Designing a minibinder against ThiS

The target is thiamine biosynthesis protein ThiS from the Bacillus cereus group.

Target sequence: MKLFLTDHLLVRLGNEVKLEDNGTFFVDVNTYKDLKNELKKYPLYTELYQEDGKLKNKYFLVLNNEVIEEEHIEKIQFNSDMELTVLLQFAGG

Starting binder: PPVAFRAFRDPKGNRRYIYAIVDGDGFVVTHYERANGRSTTTYYEVDTEAEGRALVDRLEAEALAQ

Every structure and every effect on binding here comes from a computational prediction of the interface, not from measurement.

1. Problem: Binder P1 grazes target E69 and Q89, binder S39 grazes target D7, and binder A4 and F8 have no stable contacts. After P1G+A4S+F8L+S39D, how well does the binder bind? Solution: Probably far better, and this variant becomes the parent sequence. D39 packs against target D7 and hydrogen-bonds to its backbone despite their like charges. Binder R9 gains a hydrogen bond to target N65 and a salt bridge to target E83, while binder R34 bonds to target L5's backbone. These links may explain the gain, though no swap is isolated.

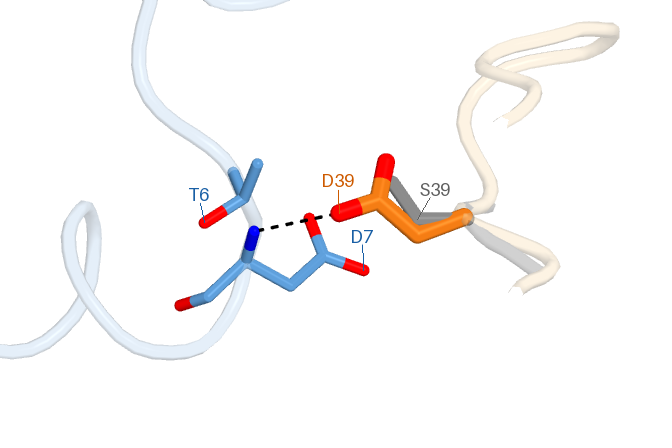
S39D beside target T6 and D7, with the old side chain gray, the new one orange and target residues blue. In every panel, a dashed line is a polar contact in that particular model; the text follows the consensus of the predictions, so the two can differ.

2. Problem: Binder Y19 lies against target F60 and L87 and hydrogen-bonds to target L88's backbone; binder Y32 covers target F4 and T6. Does Y19Q+Y32L strengthen binding? Solution: No, predicted binding gets far weaker. Q19 keeps the bond but loses target L87, and L32 only brushes target T6. The aromatic rings probably cover these hydrophobic patches better.

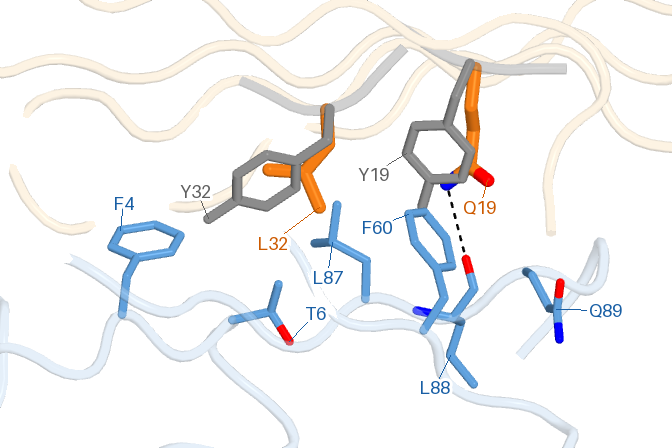
Y19Q+Y32L near target F4, T6, F60 and L87.

3. Problem: Binder A7 touches target N65; binder Y17 packs against target F4, T85 and L87, hydrogen-bonding to T85. Would you say A7H+Y17Q binds more tightly or more loosely than the parent sequence? Solution: Far more loosely, by prediction. H7 adds a bond to target N64's backbone, but Q17 retains only target L87. Lost ring packing may be responsible, as may the bulkier histidine.

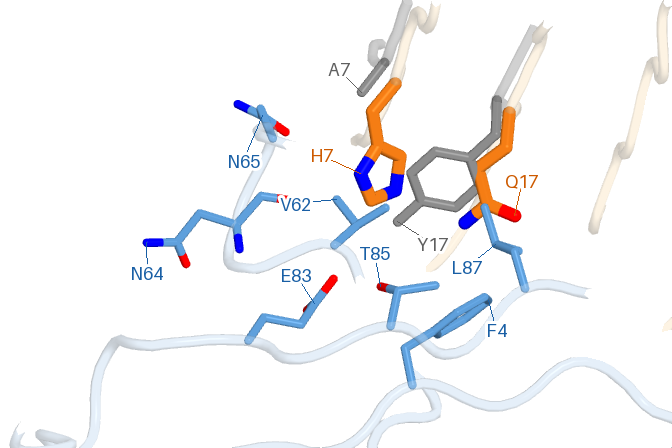
A7H+Y17Q near target F4, N64, N65, T85 and L87.

4. Problem: Binder G13 grazes target N22, and binder Y19 meets target F60, L87 and L88. Will G13Q+Y19V let the binder engage more strongly? Solution: No, it is expected to engage far less strongly. The binder cannot be placed reliably, but valine plausibly lacks the reach and hydroxyl that tyrosine uses here.

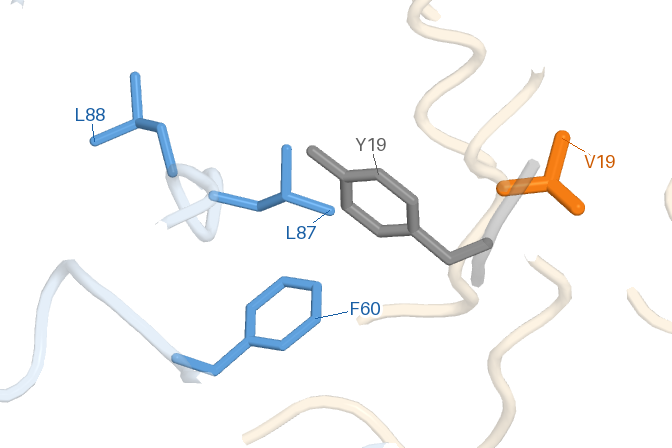
Y19V laid onto the earlier design's pose, beside target F60, L87 and L88.

5. Problem: Binder V22 brushes target A91, and binder D39 bonds to target D7's backbone. After V22W+D39N, how well does the binder bind? Solution: Probably less well. W22 finds no lasting partner, N39 still bonds to target D7, and binder R34 loses its bond to target L5. Any benefit from removing the like charge seems outweighed.

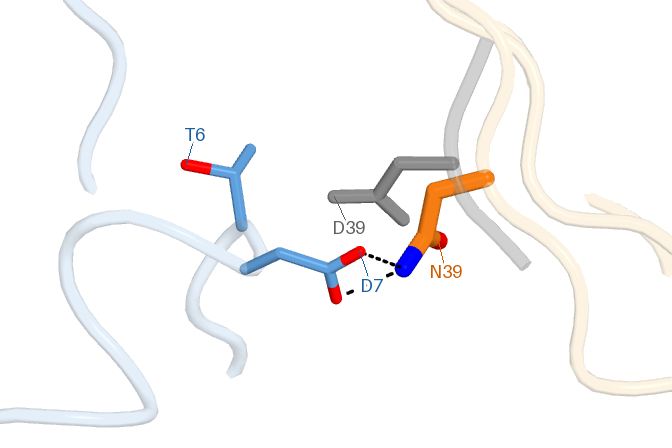
D39N beside target T6 and D7.

6. Problem: Binder Y19 covers target F60 and L87, and binder Y32 covers target F4 and T6. Does Y19E+Y32R strengthen binding? Solution: No, computed binding gets far weaker, and no dependable arrangement emerges. Charged groups are probably costly to bury against these largely nonpolar surfaces.

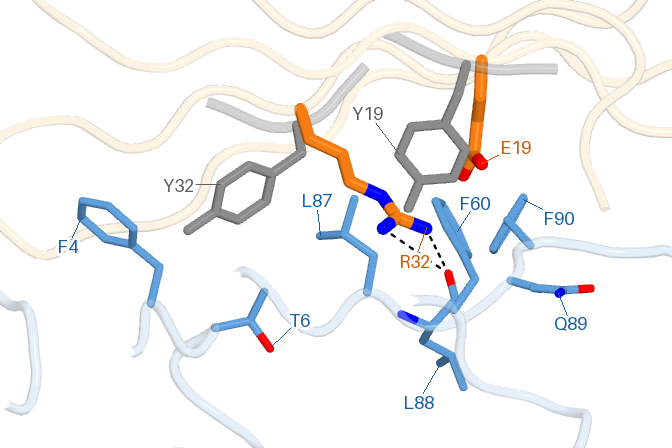
Y19E+Y32R near target F4, T6, F60 and L87.

7. Problem: Binder I21 rests on target F60 and Q89, while binder V22 skims target A91. Does I21V+V22K bind more tightly or more loosely than the parent sequence? Solution: More tightly, as modelled, so both swaps join the parent sequence. V21 keeps only target Q89, and K22 has no stable contact. The contacts do not explain this gain.

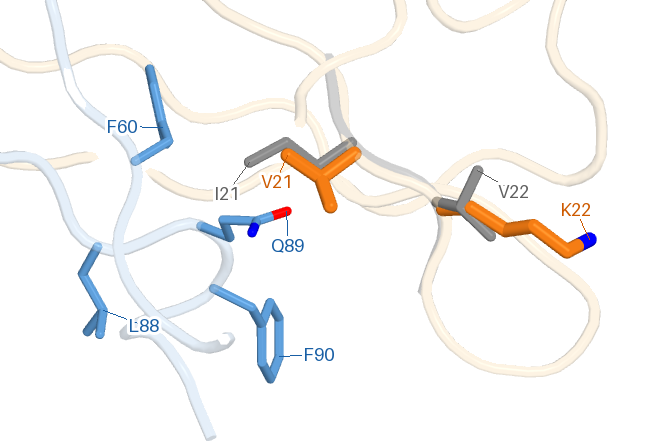
I21V+V22K near target F60, L88, Q89 and F90.

8. Problem: Binder R9 and R15 form salt bridges with target E83, binder R34 pairs with target D7, and binder Y17 bonds to target T85. Will R9E+R15P+Y17F+R34M let the binder engage more strongly? Solution: No, less strongly, by prediction. P15, F17 and M34 still pack against target F4, but those salt bridges vanish, along with hydrogen bonds to target L5, N65 and T85. Packing alone apparently cannot replace the polar links.

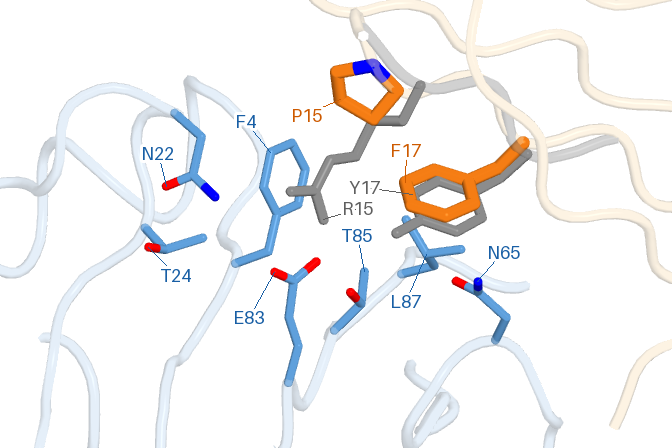
R15P+Y17F near target F4, E83, T85 and L87.

9. Problem: Binder P2 sits on target F60 and V67, and binder Y17 on target F4, T85 and L87. After P2Y+Y17K, how well does the binder bind? Solution: Probably far less well. Its placement becomes uncertain, leaving the new contacts unknown. Lysine may be a poor substitute for a ring between hydrophobic side chains, though P2Y could also contribute.

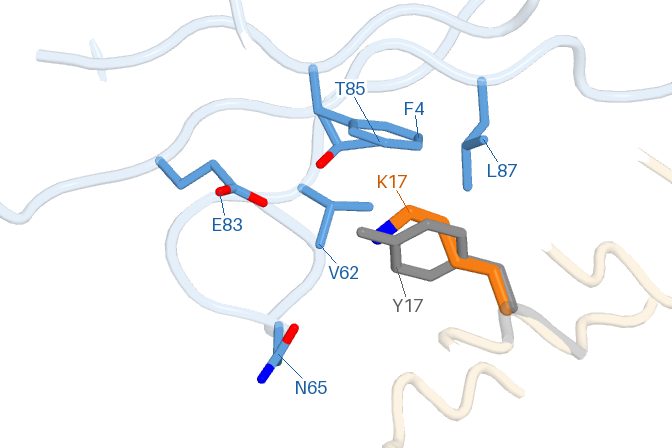
Y17K laid onto the earlier design's pose, near target F4, T85 and L87.

10. Problem: Binder G1 grazes target Q89, binder R16 has no steady partner, and binder Y17 and D39 bond to target T85 and D7, respectively. Does G1R+R16Y+Y17F+D39S strengthen binding? Solution: No, predicted binding gets weaker. R1 gains a salt bridge to target E69 and touches target V67, which binder P2 releases. F17 loses the bond to target T85, and S39 bonds to target D7 without packing against it. These losses may outweigh the additions.

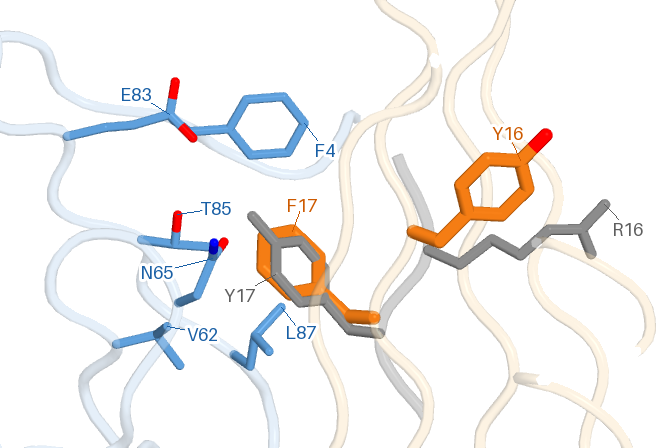
R16Y+Y17F near target F4, T85 and L87.

11. Problem: Binder P2 touches target F60 and V67; binder R15 lies on target F4 and pairs with target E83. Would you expect P2Q+R15Y to bind more tightly or more loosely? Solution: Far more loosely, as computed. Q2 loses target V67, while Y15 leaves target F4 and trades the salt bridge for a hydrogen bond and packing. Both the lost charge and the lost nonpolar contact may matter.

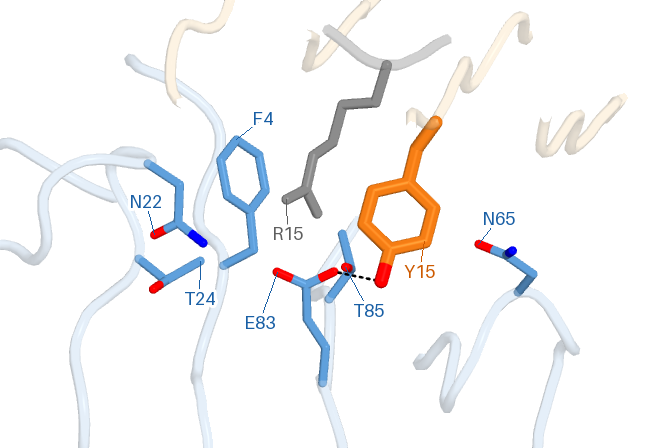
R15Y near target F4 and E83.

12. Problem: Binder F5 nestles against target F60, V62 and V67, and binder R15 meets target F4 and E83. Will F5K+R15V let the binder engage more strongly? Solution: No, probably far less strongly, with no trustworthy binding geometry. Lysine would bring charge into a hydrophobic patch, and valine cannot form a salt bridge, so either could be harmful.

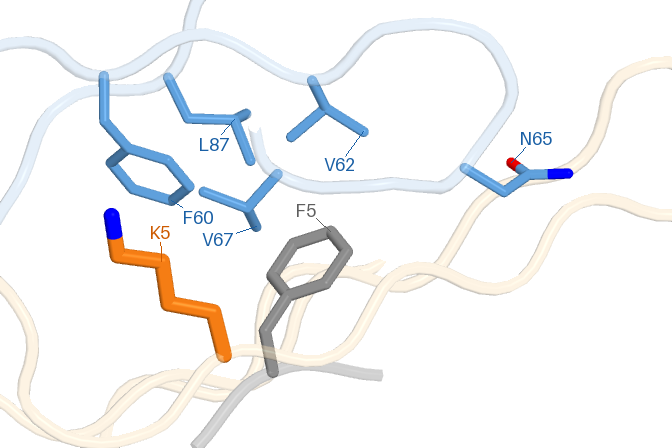
F5K near target F60, V62 and V67.

13. Problem: Binder G1 skims target Q89, binder R16 lacks stable contacts, and binder Y17 and D39 bond to target T85 and D7. After G1P+R16Y+Y17F+D39S, how well does the binder bind? Solution: Probably less well. P1 only brushes target E69 and Q89, and binder R15 gains bonds to target N64 and N65. As in variant 10, the bond to target T85 and the packing against target D7 disappear, which points toward the shared swaps more than position 1.

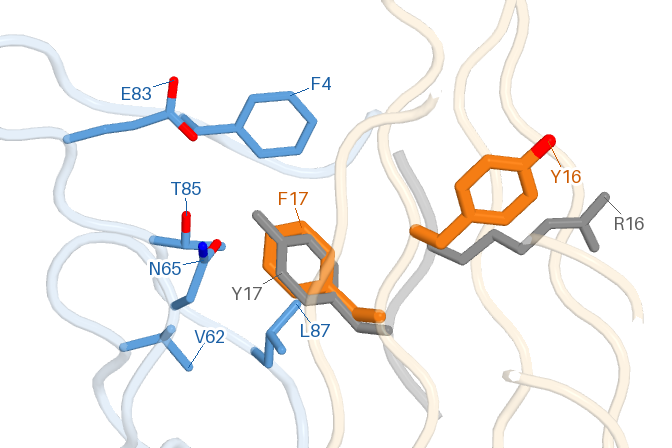
R16Y+Y17F near target F4, N65, T85 and L87.

14. Problem: Binder P2 touches target F60 and V67, binder A7 and D39 rest on target N65 and D7, and binder D23 grazes target F90. Does P2M+A7K+D23L+D39Q strengthen binding? Solution: No, modelled binding gets far weaker. K7 adds hydrogen bonds and a salt bridge to target E83, L23 packs against target F90, and Q39 still holds target D7. However, M2 loses target V67 and binder R34 loses its bond to target L5. The contacts do not readily explain so large a drop.

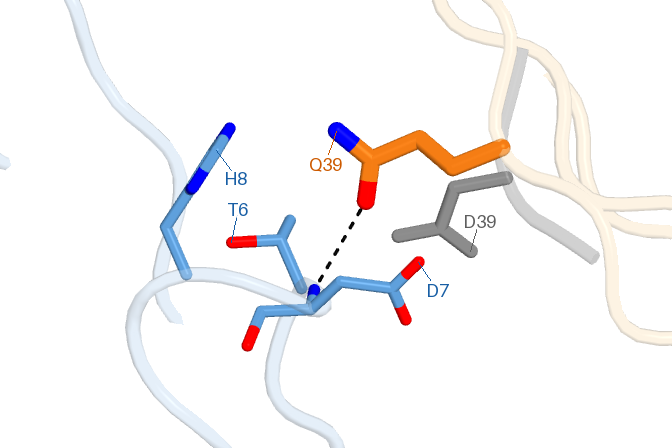
D39Q beside target T6, D7 and H8.

15. Problem: Binder R9 and R34 pair with target E83 and D7, binder Y17 covers target F4, T85 and L87, and binder Y43 touches target A91. Does R9N+Y17S+R34N+Y43N bind more tightly or more loosely? Solution: More loosely, by prediction. N9 keeps target N65 and N34 keeps target F4, but the salt bridges go. S17 merely skims target L87, and N43 has no steady contact. The shorter, neutral side chains probably lack the necessary reach and charge.

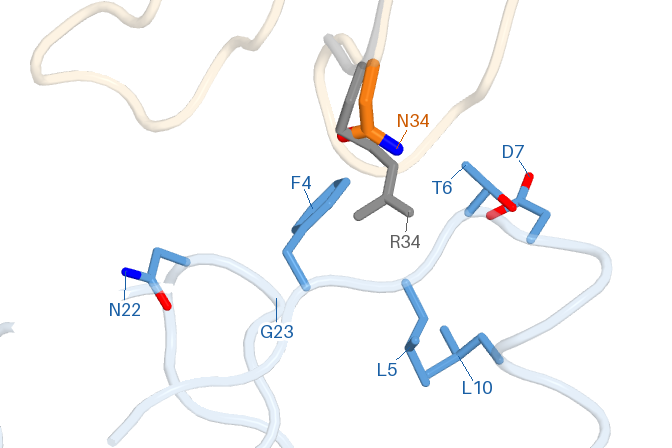
R34N near target F4, L5 and D7.

16. Problem: Binder P2 rests on target F60 and V67, and binder R34 engages target F4, L5 and D7. Will P2Y+R34P let the binder engage more strongly? Solution: No, it is predicted to engage far less strongly. Y2 keeps only target V67 and P34 only target F4, while binder R9 loses its salt bridge and binder Y32 shifts from target F4 to L87. Proline, lacking a backbone NH, may also disturb the strand.

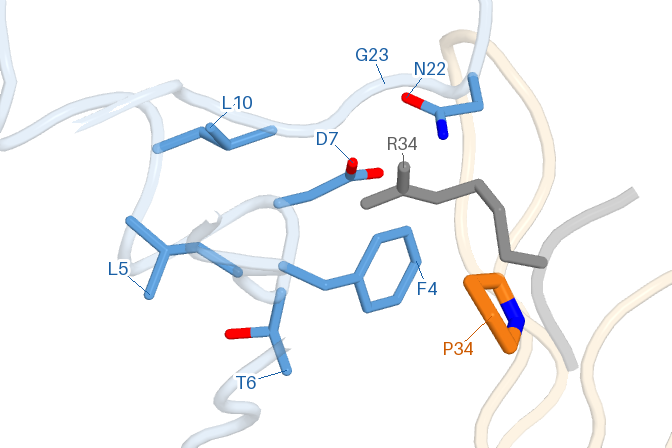
R34P near target F4, L5 and D7.

17. Problem: Binder G1 and D23 graze target Q89 and F90, binder R15 pairs with target E83, and binder Y17 bonds to target T85. After G1K+R15V+Y17F+D23P, how well does the binder bind? Solution: Probably less well. K1 forms a salt bridge with target E69 and P23 packs against target F90, but V15 and F17 retain packing alone. The additions seem not to repay the lost polar links.

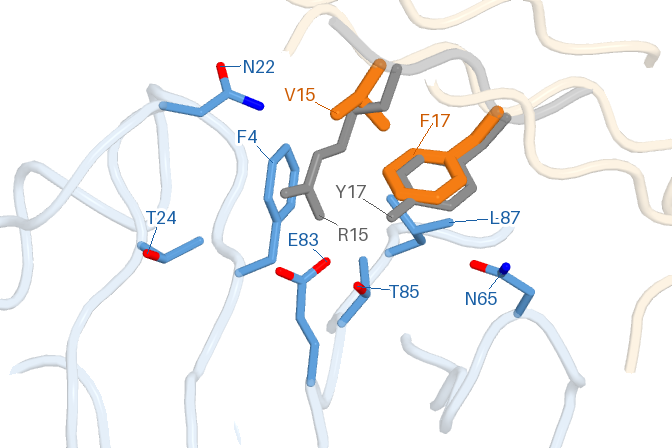
R15V+Y17F near target F4, E83, T85 and L87.

18. Problem: Binder A7 and R9 meet target N65, with R9 also reaching target E83; binder Y19 engages target F60, L87 and L88, and binder V21 touches target Q89. Does A7Y+R9S+Y19V+V21H strengthen binding? Solution: No, predicted binding gets far weaker. Y7 stays on target N65 and H21 bonds to target Q89's backbone, but S9 disengages and V19 keeps only target F60. Binder P2 and Y17 also lose target F60 and F4, respectively, suggesting a wider disruption.

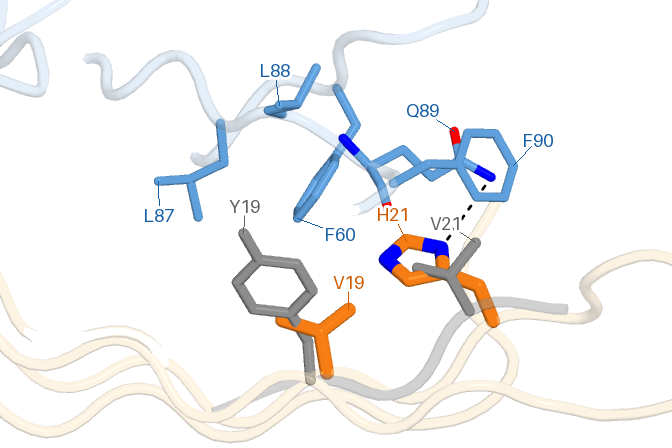
Y19V+V21H near target F60, L87, Q89 and F90.

The best design overall is variant 7, which carries P1G+A4S+F8L+I21V+V22K+S39D and is predicted to bind far better than the starting binder.

Final binder: GPVSFRALRDPKGNRRYIYAVKDGDGFVVTHYERANGRDTTTYYEVDTEAEGRALVDRLEAEALAQ

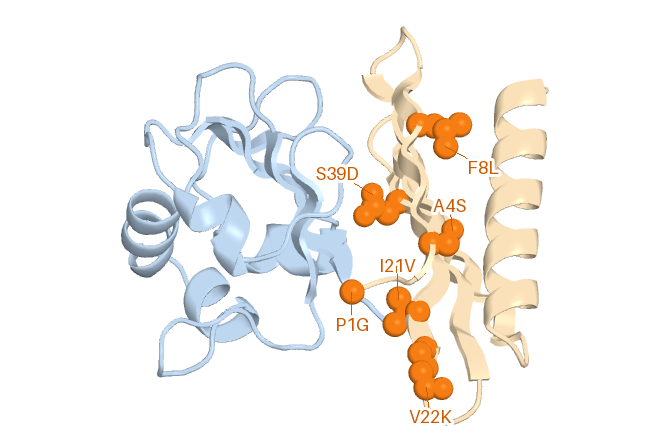
The whole final complex, with the target pale blue, the binder pale orange and side chains that differ from the start as orange spheres.

The predictions favor a binder that covers the target's hydrophobic surface with rings: binder P2 and F5 over target F60 and V67, and tyrosines at binder positions 17, 19 and 32 across target F4, F60 and L87. At 17 and 19, tyrosine also supplies hydrogen bonds to target T85 and the backbone of target L88. Around this core, they favor arginines at binder positions 9 and 15 for target E83, and arginine at 34 and aspartate at 39 near target D7, with small residues at binder positions 7 and 21.

The predictions disfavor shrinking or charging the aromatic positions, removing those arginines, introducing proline into strands, and trading established contacts for new peripheral ones. Because every variant combines swaps, each preference at a single position remains an inference.